Side-chain swaps in a minibinder against an SRPBCC domain protein

The target is an SRPBCC domain-containing protein from the Cyanobacteriota/Melainabacteria group, and the sequence used here may be just one domain of it.

Target sequence: MLTAITTNKTANSLKIQRTVNAPVQRVYKAWTDPTQMQKWFGCEYVTDISVSQNLAVGGNYKICMTTAPDGVVVTVHGAYKEIVPNRKLVYTWNSDSTEYPASDTLISVEFISRGSATEIVLEHTNFALEKSVEGHAIGWTAAFTKITDLVEAG

The site has a helical part, made of target residues E130, K131, E134, G135, I138 and A142. Loops contribute C43, E44, Y45, A68, P69, D70, E99 and Y100, and strands add K9 and T67. The surface thus mixes acidic side chains with nonpolar and aromatic ones.

The binder is a helical protein of 72 residues that faces the site with its third and fourth helices.

Starting sequence: SLVEELIERILEDVPEDVRDIFEDVMTRAARGGDAGFMAALEEAESLDLEDYDRALLKYGLRFLYVRLRRAQ

Here is the predicted structure of the unmutated complex.
Amino acid sequence: MLTAITTNKTANSLKIQRTVNAPVQRVYKAWTDPTQMQKWFGCEYVTDISVSQNLAVGGNYKICMTTAPDGVVVTVHGAYKEIVPNRKLVYTWNSDSTEYPASDTLISVEFISRGSATEIVLEHTNFALEKSVEGHAIGWTAAFTKITDLVEAG
Amino acid sequence: SLVEELIERILEDVPEDVRDIFEDVMTRAARGGDAGFMAALEEAESLDLEDYDRALLKYGLRFLYVRLRRAQ
Repeated sequence: MLTAITTNKTANSLKIQRTVNAPVQRVYKAWTDPTQMQKWFGCEYVTDISVSQNLAVGGNYKICMTTAPDGVVVTVHGAYKEIVPNRKLVYTWNSDSTEYPASDTLISVEFISRGSATEIVLEHTNFALEKSVEGHAIGWTAAFTKITDLVEAG
Repeated sequence: SLVEELIERILEDVPEDVRDIFEDVMTRAARGGDAGFMAALEEAESLDLEDYDRALLKYGLRFLYVRLRRAQ
């Protein structure tokens, strides 16, 4: 059973939430395991994706995505500011996308146990451009659909 | 046709007030191959659209491109 994705936006921030029918450990693993991230991060028009990360406070992560139709590579990178296993991640988000750039934006994602299900609450803040909020909201919505399919398949 | 089916599926998630322009742009893109999709992405920048609708159109164009190429 699919639950609704709820999205709220301002000129410089977005908040997305959804309850998925999977335990917090599975959802957190999907969010922190590079092999799993490659399955749900990146929409259908990402033709190649690589993920590397050092999952520790102060550790860096990097996501490189090749996009259709023109083969443009978009690189996202940042550093983890807070890690609470199975409960919360806070990390910076920098995207070199020419369409929807982001510089030193901040993600705070919580994984709230709801019995055998998980409520995912993501806030993405400190955008300089409203168009980047809009572009990222569409991207996150697509990603939330894919991670739901990934974690509920098991 | 596959083109019509994919466009209709994309339009299901598009606000009603922009569906006609989305359908027109996506249909013309699909007729023009790679160059058509590039021109449509460029056109999306100049259309009188709200930022969310512009981003959604670009997303839909890229989605359509990949699905049509996979069908070949």

All structures and effects on binding described here are computed, not measured. Each variant makes one swap in the parent sequence, meaning the best design so far, and is compared with that parent.

The first variant is L56I, in the binder's fourth helix, where leucine rests against target I138. The predicted effect is negative. Isoleucine only grazes I138, and binder A55 loses contact with target Y100. The two side chains are equal in size, but isoleucine branches nearer the backbone, which probably leaves it poorly shaped to reach I138.

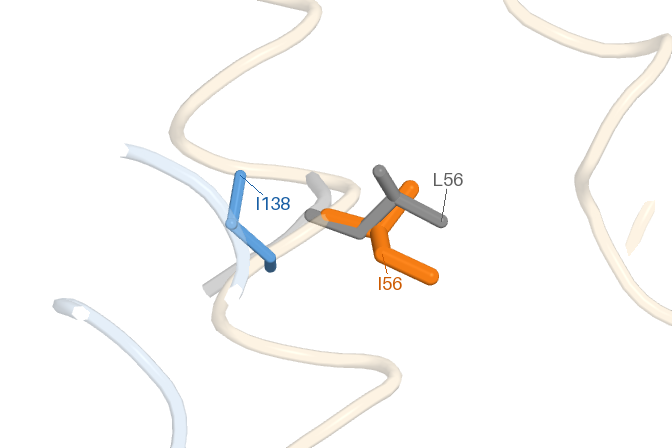
L56I beside target I138, with the old side chain in gray, the new one in orange and the target's residues in blue. Only one of the repeated predictions is pictured each time, with dashes for its possible hydrogen bonds; the text goes by what most predictions agree on, which may be fewer bonds.

E16P replaces a glutamate in a binder loop that has no lasting contact with the target. The swap is predicted to be neutral. Proline also stays clear of the target, and although binder R62 slips off target P69, the parent sequence is kept. A loop away from the site can plausibly absorb proline's rigidity.

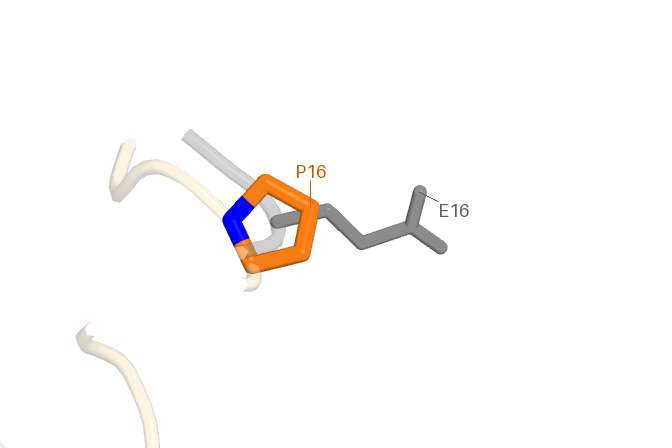
E16P, with no target residue near enough to be drawn.

In the fourth helix, V66I enlarges a valine that leans on target Y45. The variant comes out level with its parent in the prediction and is not adopted. Isoleucine keeps the Y45 contact, while binder R62 again loses target P69. Valine apparently already supplies the nonpolar surface that the tyrosine can use.

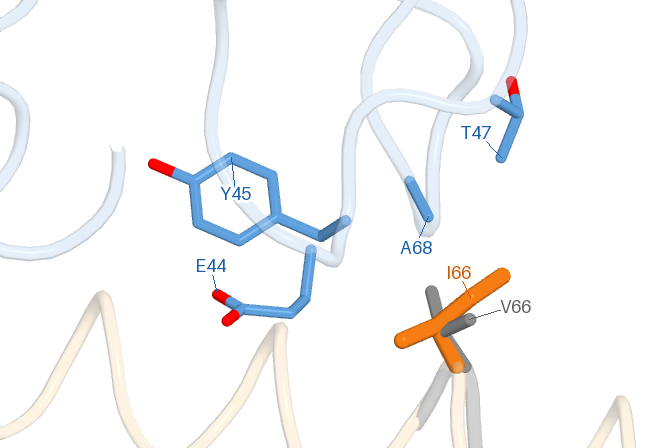
V66I with target E44, Y45, T47 and A68.

G60N changes a glycine that lies in the fourth helix but does not engage the target. This swap is predicted to strengthen binding, and it enters the parent sequence. Asparagine does not engage the target either, and binder R67 even loses its salt bridge to target E44, so the contacts do not explain the gain. Replacing a flexible glycine may steady the helix.

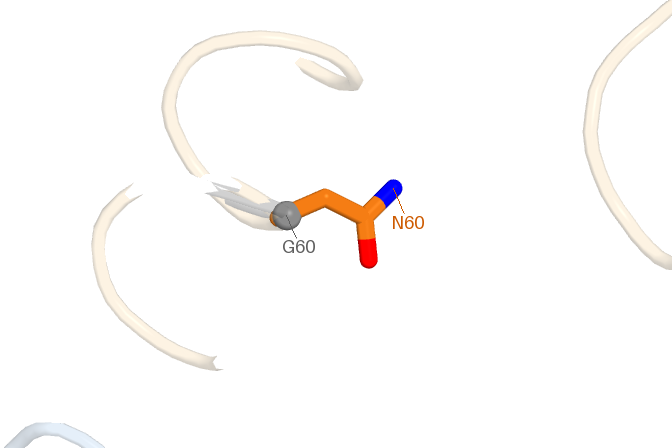
G60N, with no target residue within drawing range.

D34R reverses a charge in the third helix, where the aspartate has no consistent partner on the target. The predicted effect is positive, and R34 is carried forward. The arginine lies against target P69 and hydrogen-bonds to its backbone. Its length probably lets it reach a loop that aspartate cannot, and a positive charge may also sit better near target D70, though no salt bridge appears.

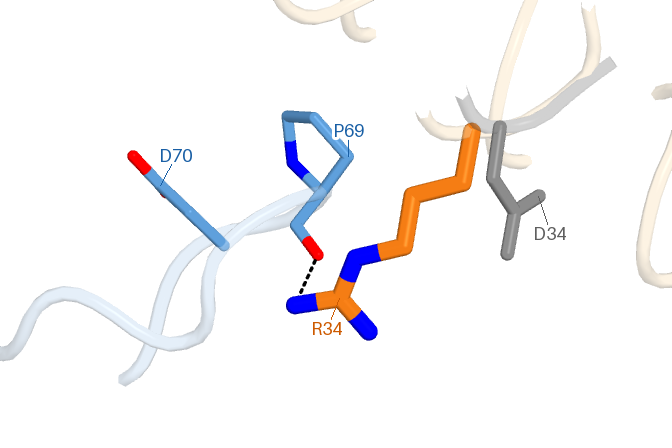
D34R with target P69 and D70.

R62Y puts an aromatic ring in place of a fourth-helix arginine. That arginine touches target Y45 and P69, hydrogen-bonds to the backbone of A68 and forms salt bridges with D70 and E99. The variant falls far behind in the prediction and is discarded. The binder can no longer be placed reliably on the target, so there are no new contacts to interpret. Tyrosine presumably cannot match the combination of flexible reach, hydrogen bonding and positive charge that ties these target loops to the binder.

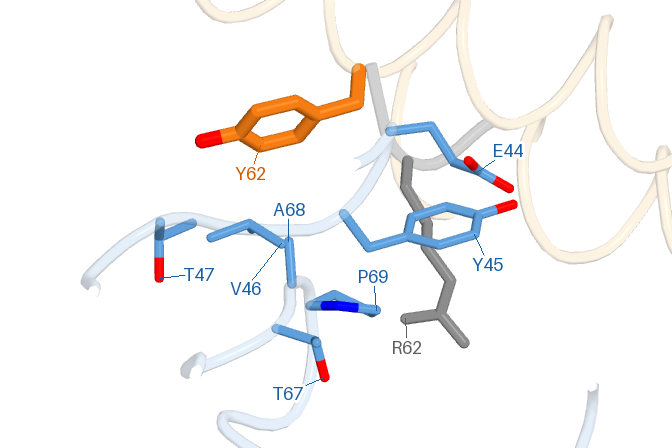
R62Y with target E44, Y45, V46, T47, T67, A68 and P69.

One turn earlier in the helix, K58H replaces a lysine that lies along target E99 and forms a salt bridge with it. The change is predicted to be beneficial and joins the parent sequence. Histidine gives up the salt bridge but stays against E99 and hydrogen-bonds to target Y100, while binder A55 gains contact with target E134. A compact polar ring seems to serve this spot better than a long, mobile charge.

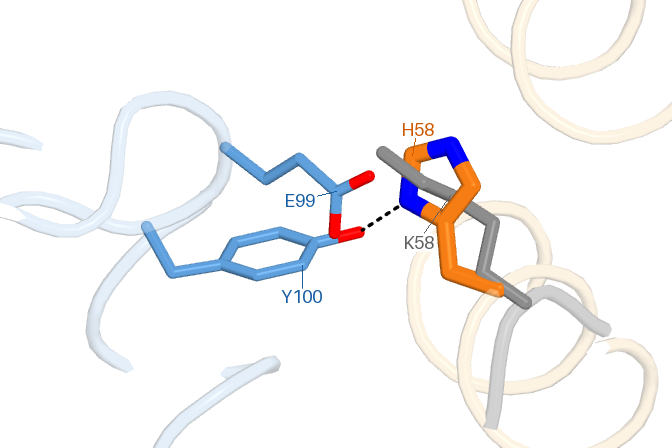
K58H with target E99 and Y100.

A40G removes the methyl group from a third-helix alanine that makes no regular contact with the target. The predicted effect is neutral, and the alanine stays. Glycine makes no contact either. Binder E45 is no longer close to target E99, but easing that pairing of like charges brings no evident benefit.

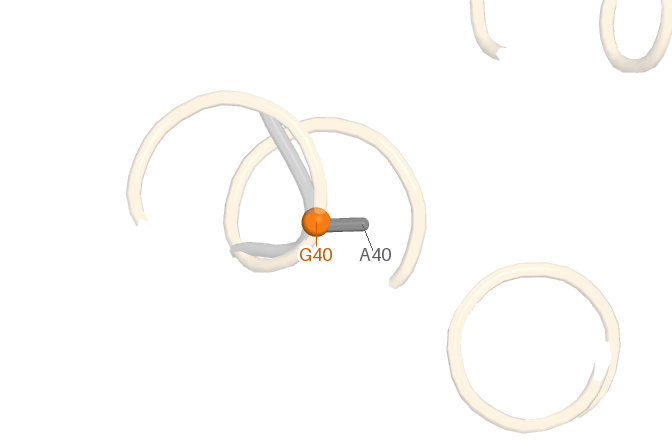
A40G, with no target residue close enough to show.

F63H exchanges one ring for another in the fourth helix, where phenylalanine sits against target E44. Predicted binding is essentially unchanged, so the parent sequence stands. Histidine retains the contact and adds a hydrogen bond to E44. That bond may only repay the cost of drawing both polar groups away from water.

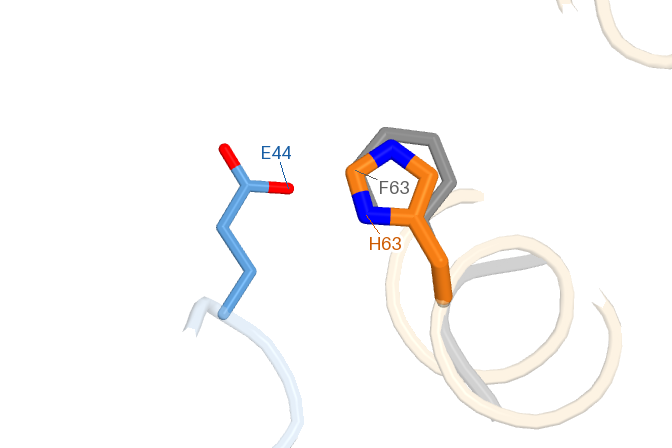
F63H beside target E44.

F63V replaces the same phenylalanine, still against target E44, with a small branched side chain. This variant comes out ahead in the prediction and becomes the parent sequence. Valine touches E44 too, with no new partner to account for the improvement. Taken with the histidine result, this suggests that less bulk matters more here than a hydrogen bond.

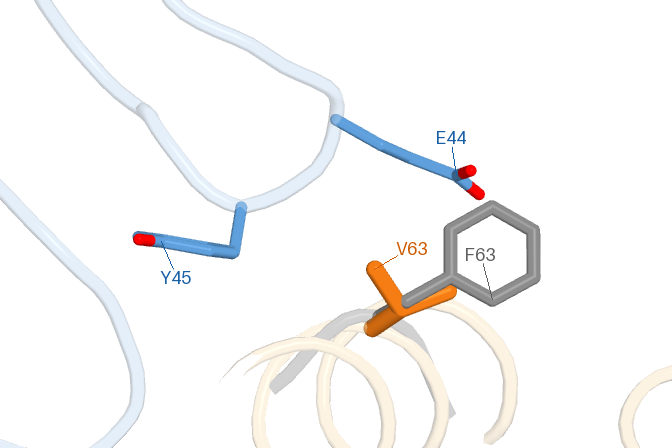
F63V with target E44 and Y45.

Y52F removes the hydroxyl from a fourth-helix tyrosine that lies across target E134 and I138. The swap is predicted to be neutral and is not kept. Phenylalanine preserves both contacts, which implies that the ring does the work and the hydroxyl adds little.

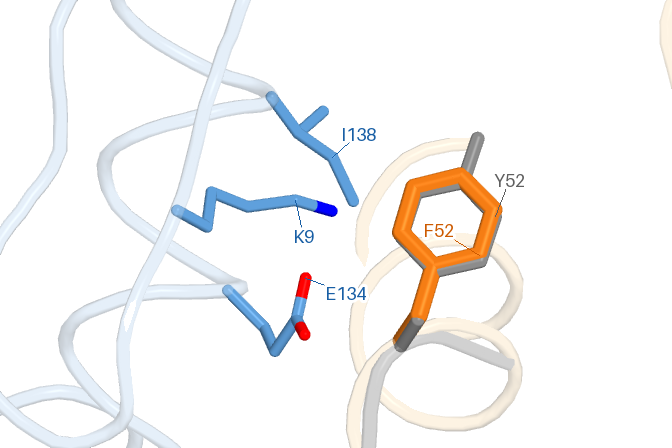
Y52F with target K9, E134 and I138.

A55L lengthens a fourth-helix alanine that touches target Y100 and E134 and makes a backbone hydrogen bond with Y100. It is predicted to weaken binding, so alanine remains. Leucine touches the same residues, but the hydrogen bond disappears. Binder D51 moves away from target E130 and K131, and binder L56 leaves target I138. A salt bridge gained between binder R62 and target D70 does not make up the difference. The added bulk probably props the helix away from the surface.

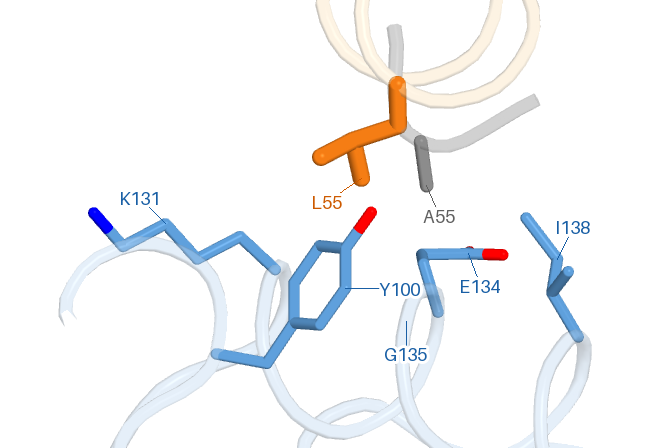
A55L with target Y100, K131, E134, G135 and I138.

A55E brings a charge to that same alanine position between target Y100 and E134. The predicted effect is strongly negative, and the swap is dropped. Glutamate touches target Y100, K131 and E134, and its own hydrogen bond to Y100 replaces the backbone one. However, binder H58 loses its contact with target E99 and its hydrogen bond to Y100, and binder D51 loses target K131. Crowding is the likely cause, compounded by placing an acid against E134.

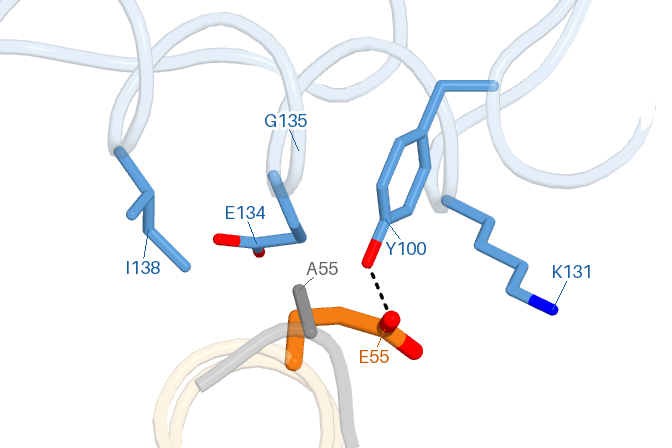
A55E with target Y100, K131, E134, G135 and I138.

D51M replaces a fourth-helix aspartate that touches target K131 and E134 and sits near the like charge of E130. The prediction shows no real change, and the parent keeps its aspartate. Methionine rests against E130 and K131 but no longer against E134. Any relief from repulsion may be offset by putting a nonpolar chain among charged residues.

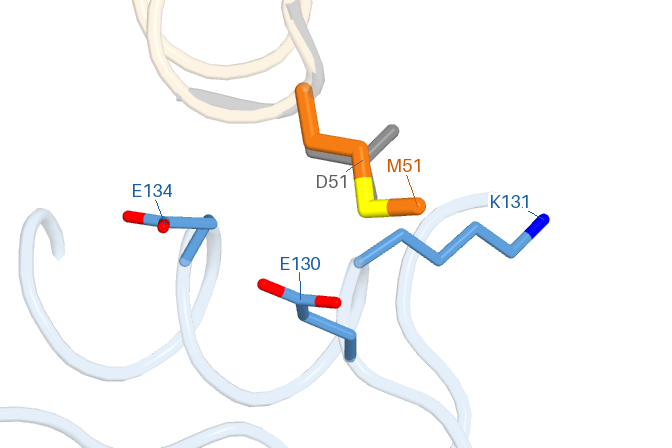
D51M with target E130, K131 and E134.

Near the end of the fourth helix, R70H replaces an arginine that forms a salt bridge with target E44. This variant finishes about even in the prediction and is not taken forward. Histidine has no persistent contact with the target. The bridge therefore looks dispensable, perhaps because binder R67 lies beside the same glutamate.

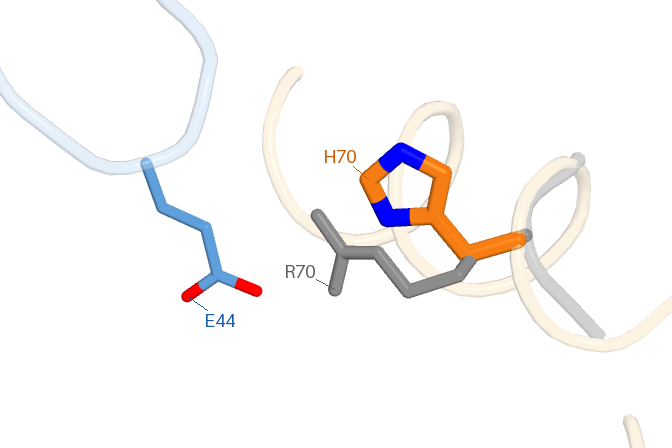
R70H with target E44.

A55T tries a small polar side chain where alanine meets target Y100 and E134. The swap is predicted to be deleterious and is set aside. Threonine keeps those contacts and reaches target I138, but the backbone hydrogen bond to Y100 is gone. Binder H58 no longer nestles against target E99 and Y100, and binder D51 loses target K131. Even a modest enlargement seems to disturb the neighbors.

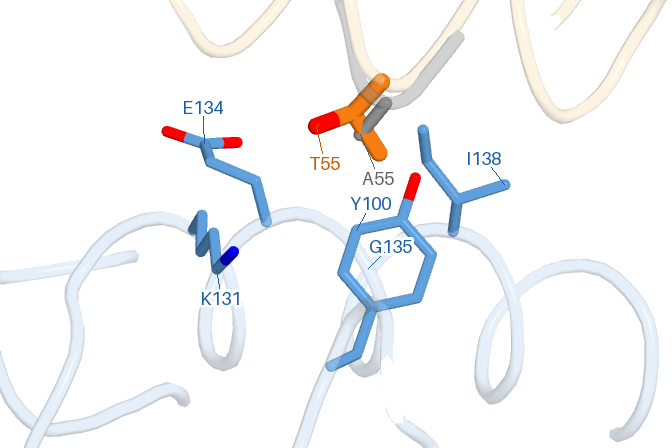
A55T with target Y100, K131, E134, G135 and I138.

A55V puts threonine's nonpolar counterpart in place of the alanine next to target Y100 and E134. It comes out behind in the prediction, leaving the parent unchanged. Valine also reaches target I138 and brings the same losses as threonine, although binder R62 gains a salt bridge to target D70. The similar results point to size rather than polarity as the problem.

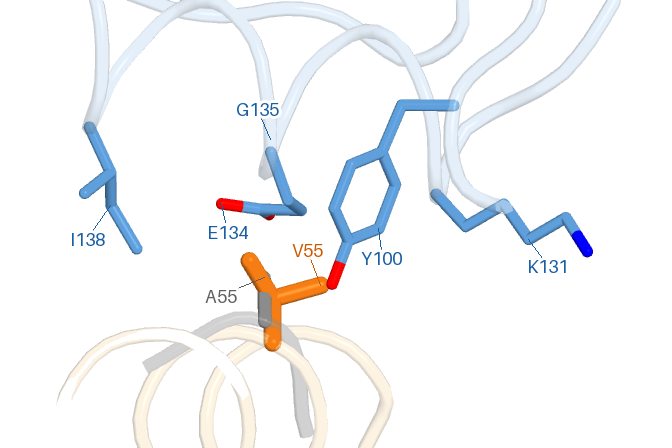
A55V with target Y100, K131, E134, G135 and I138.

A55Y substitutes a large ring for the alanine that contacts target Y100 and E134. It is predicted to weaken binding greatly and is not retained. Tyrosine touches target Y100, G135 and I138, but loses E134 and the backbone hydrogen bond. Binder D51 parts from target E130 and K131, and binder Y52 from target E134. The ring probably forces this end of the helix out of its seat.

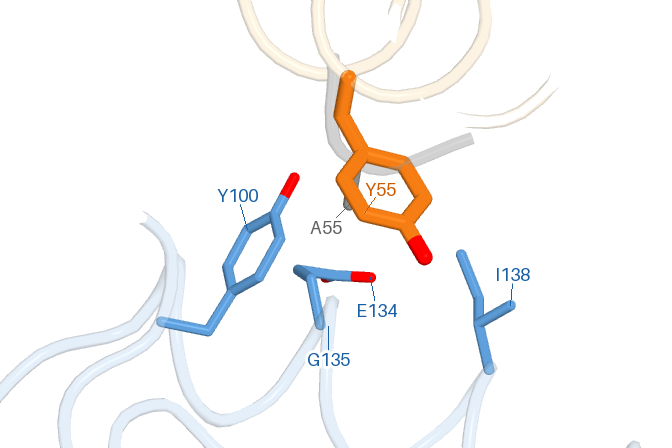
A55Y with target Y100, E134, G135 and I138.

The best design overall carries D34R, K58H, G60N and F63V. It comes out far ahead of the starting design in the prediction, and its interface is modelled with confidence.

Final sequence: SLVEELIERILEDVPEDVRDIFEDVMTRAARGGRAGFMAALEEAESLDLEDYDRALLHYNLRVLYVRLRRAQ

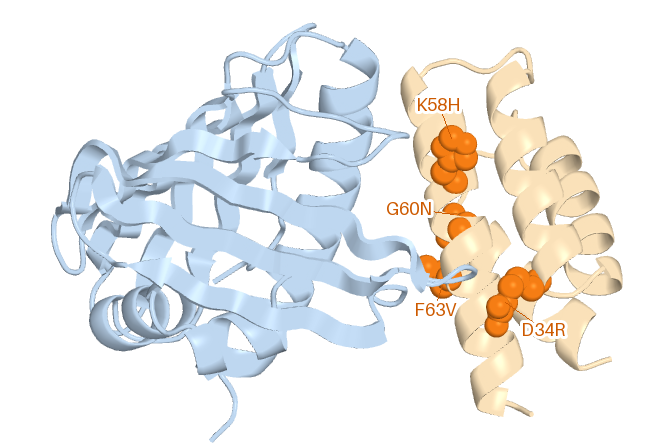
The whole final complex, with the target in pale blue, the binder in pale orange and the side chains that differ from the start as orange spheres.

For this target, the predictions favor a binder whose fourth helix lies close to the surface. Arginine at binder position 62 appears central, linking target Y45, A68, P69 and E99. Position 55 is best left as alanine, since every larger side chain tried is predicted to be deleterious, glutamate and tyrosine most of all. Target I138 is served by an aromatic ring at binder position 52 and by leucine rather than isoleucine at 56. The predictions also prefer histidine at 58 against target E99 and Y100, valine rather than a ring at 63 beside target E44, and arginine at 34 reaching target P69. Asparagine is favored over glycine at 60, though it makes no direct contact.

Binder M38, L41 and Y65 cover target P69, and binder Y59 lies against target C43, Y45 and I138, but no swap tests their importance. Binder positions 51, 66 and 70 tolerate the alternatives tried. The predictions argue chiefly against replacing R62 with an aromatic ring and against adding bulk or negative charge at position 55, where new contacts come at the expense of existing ones.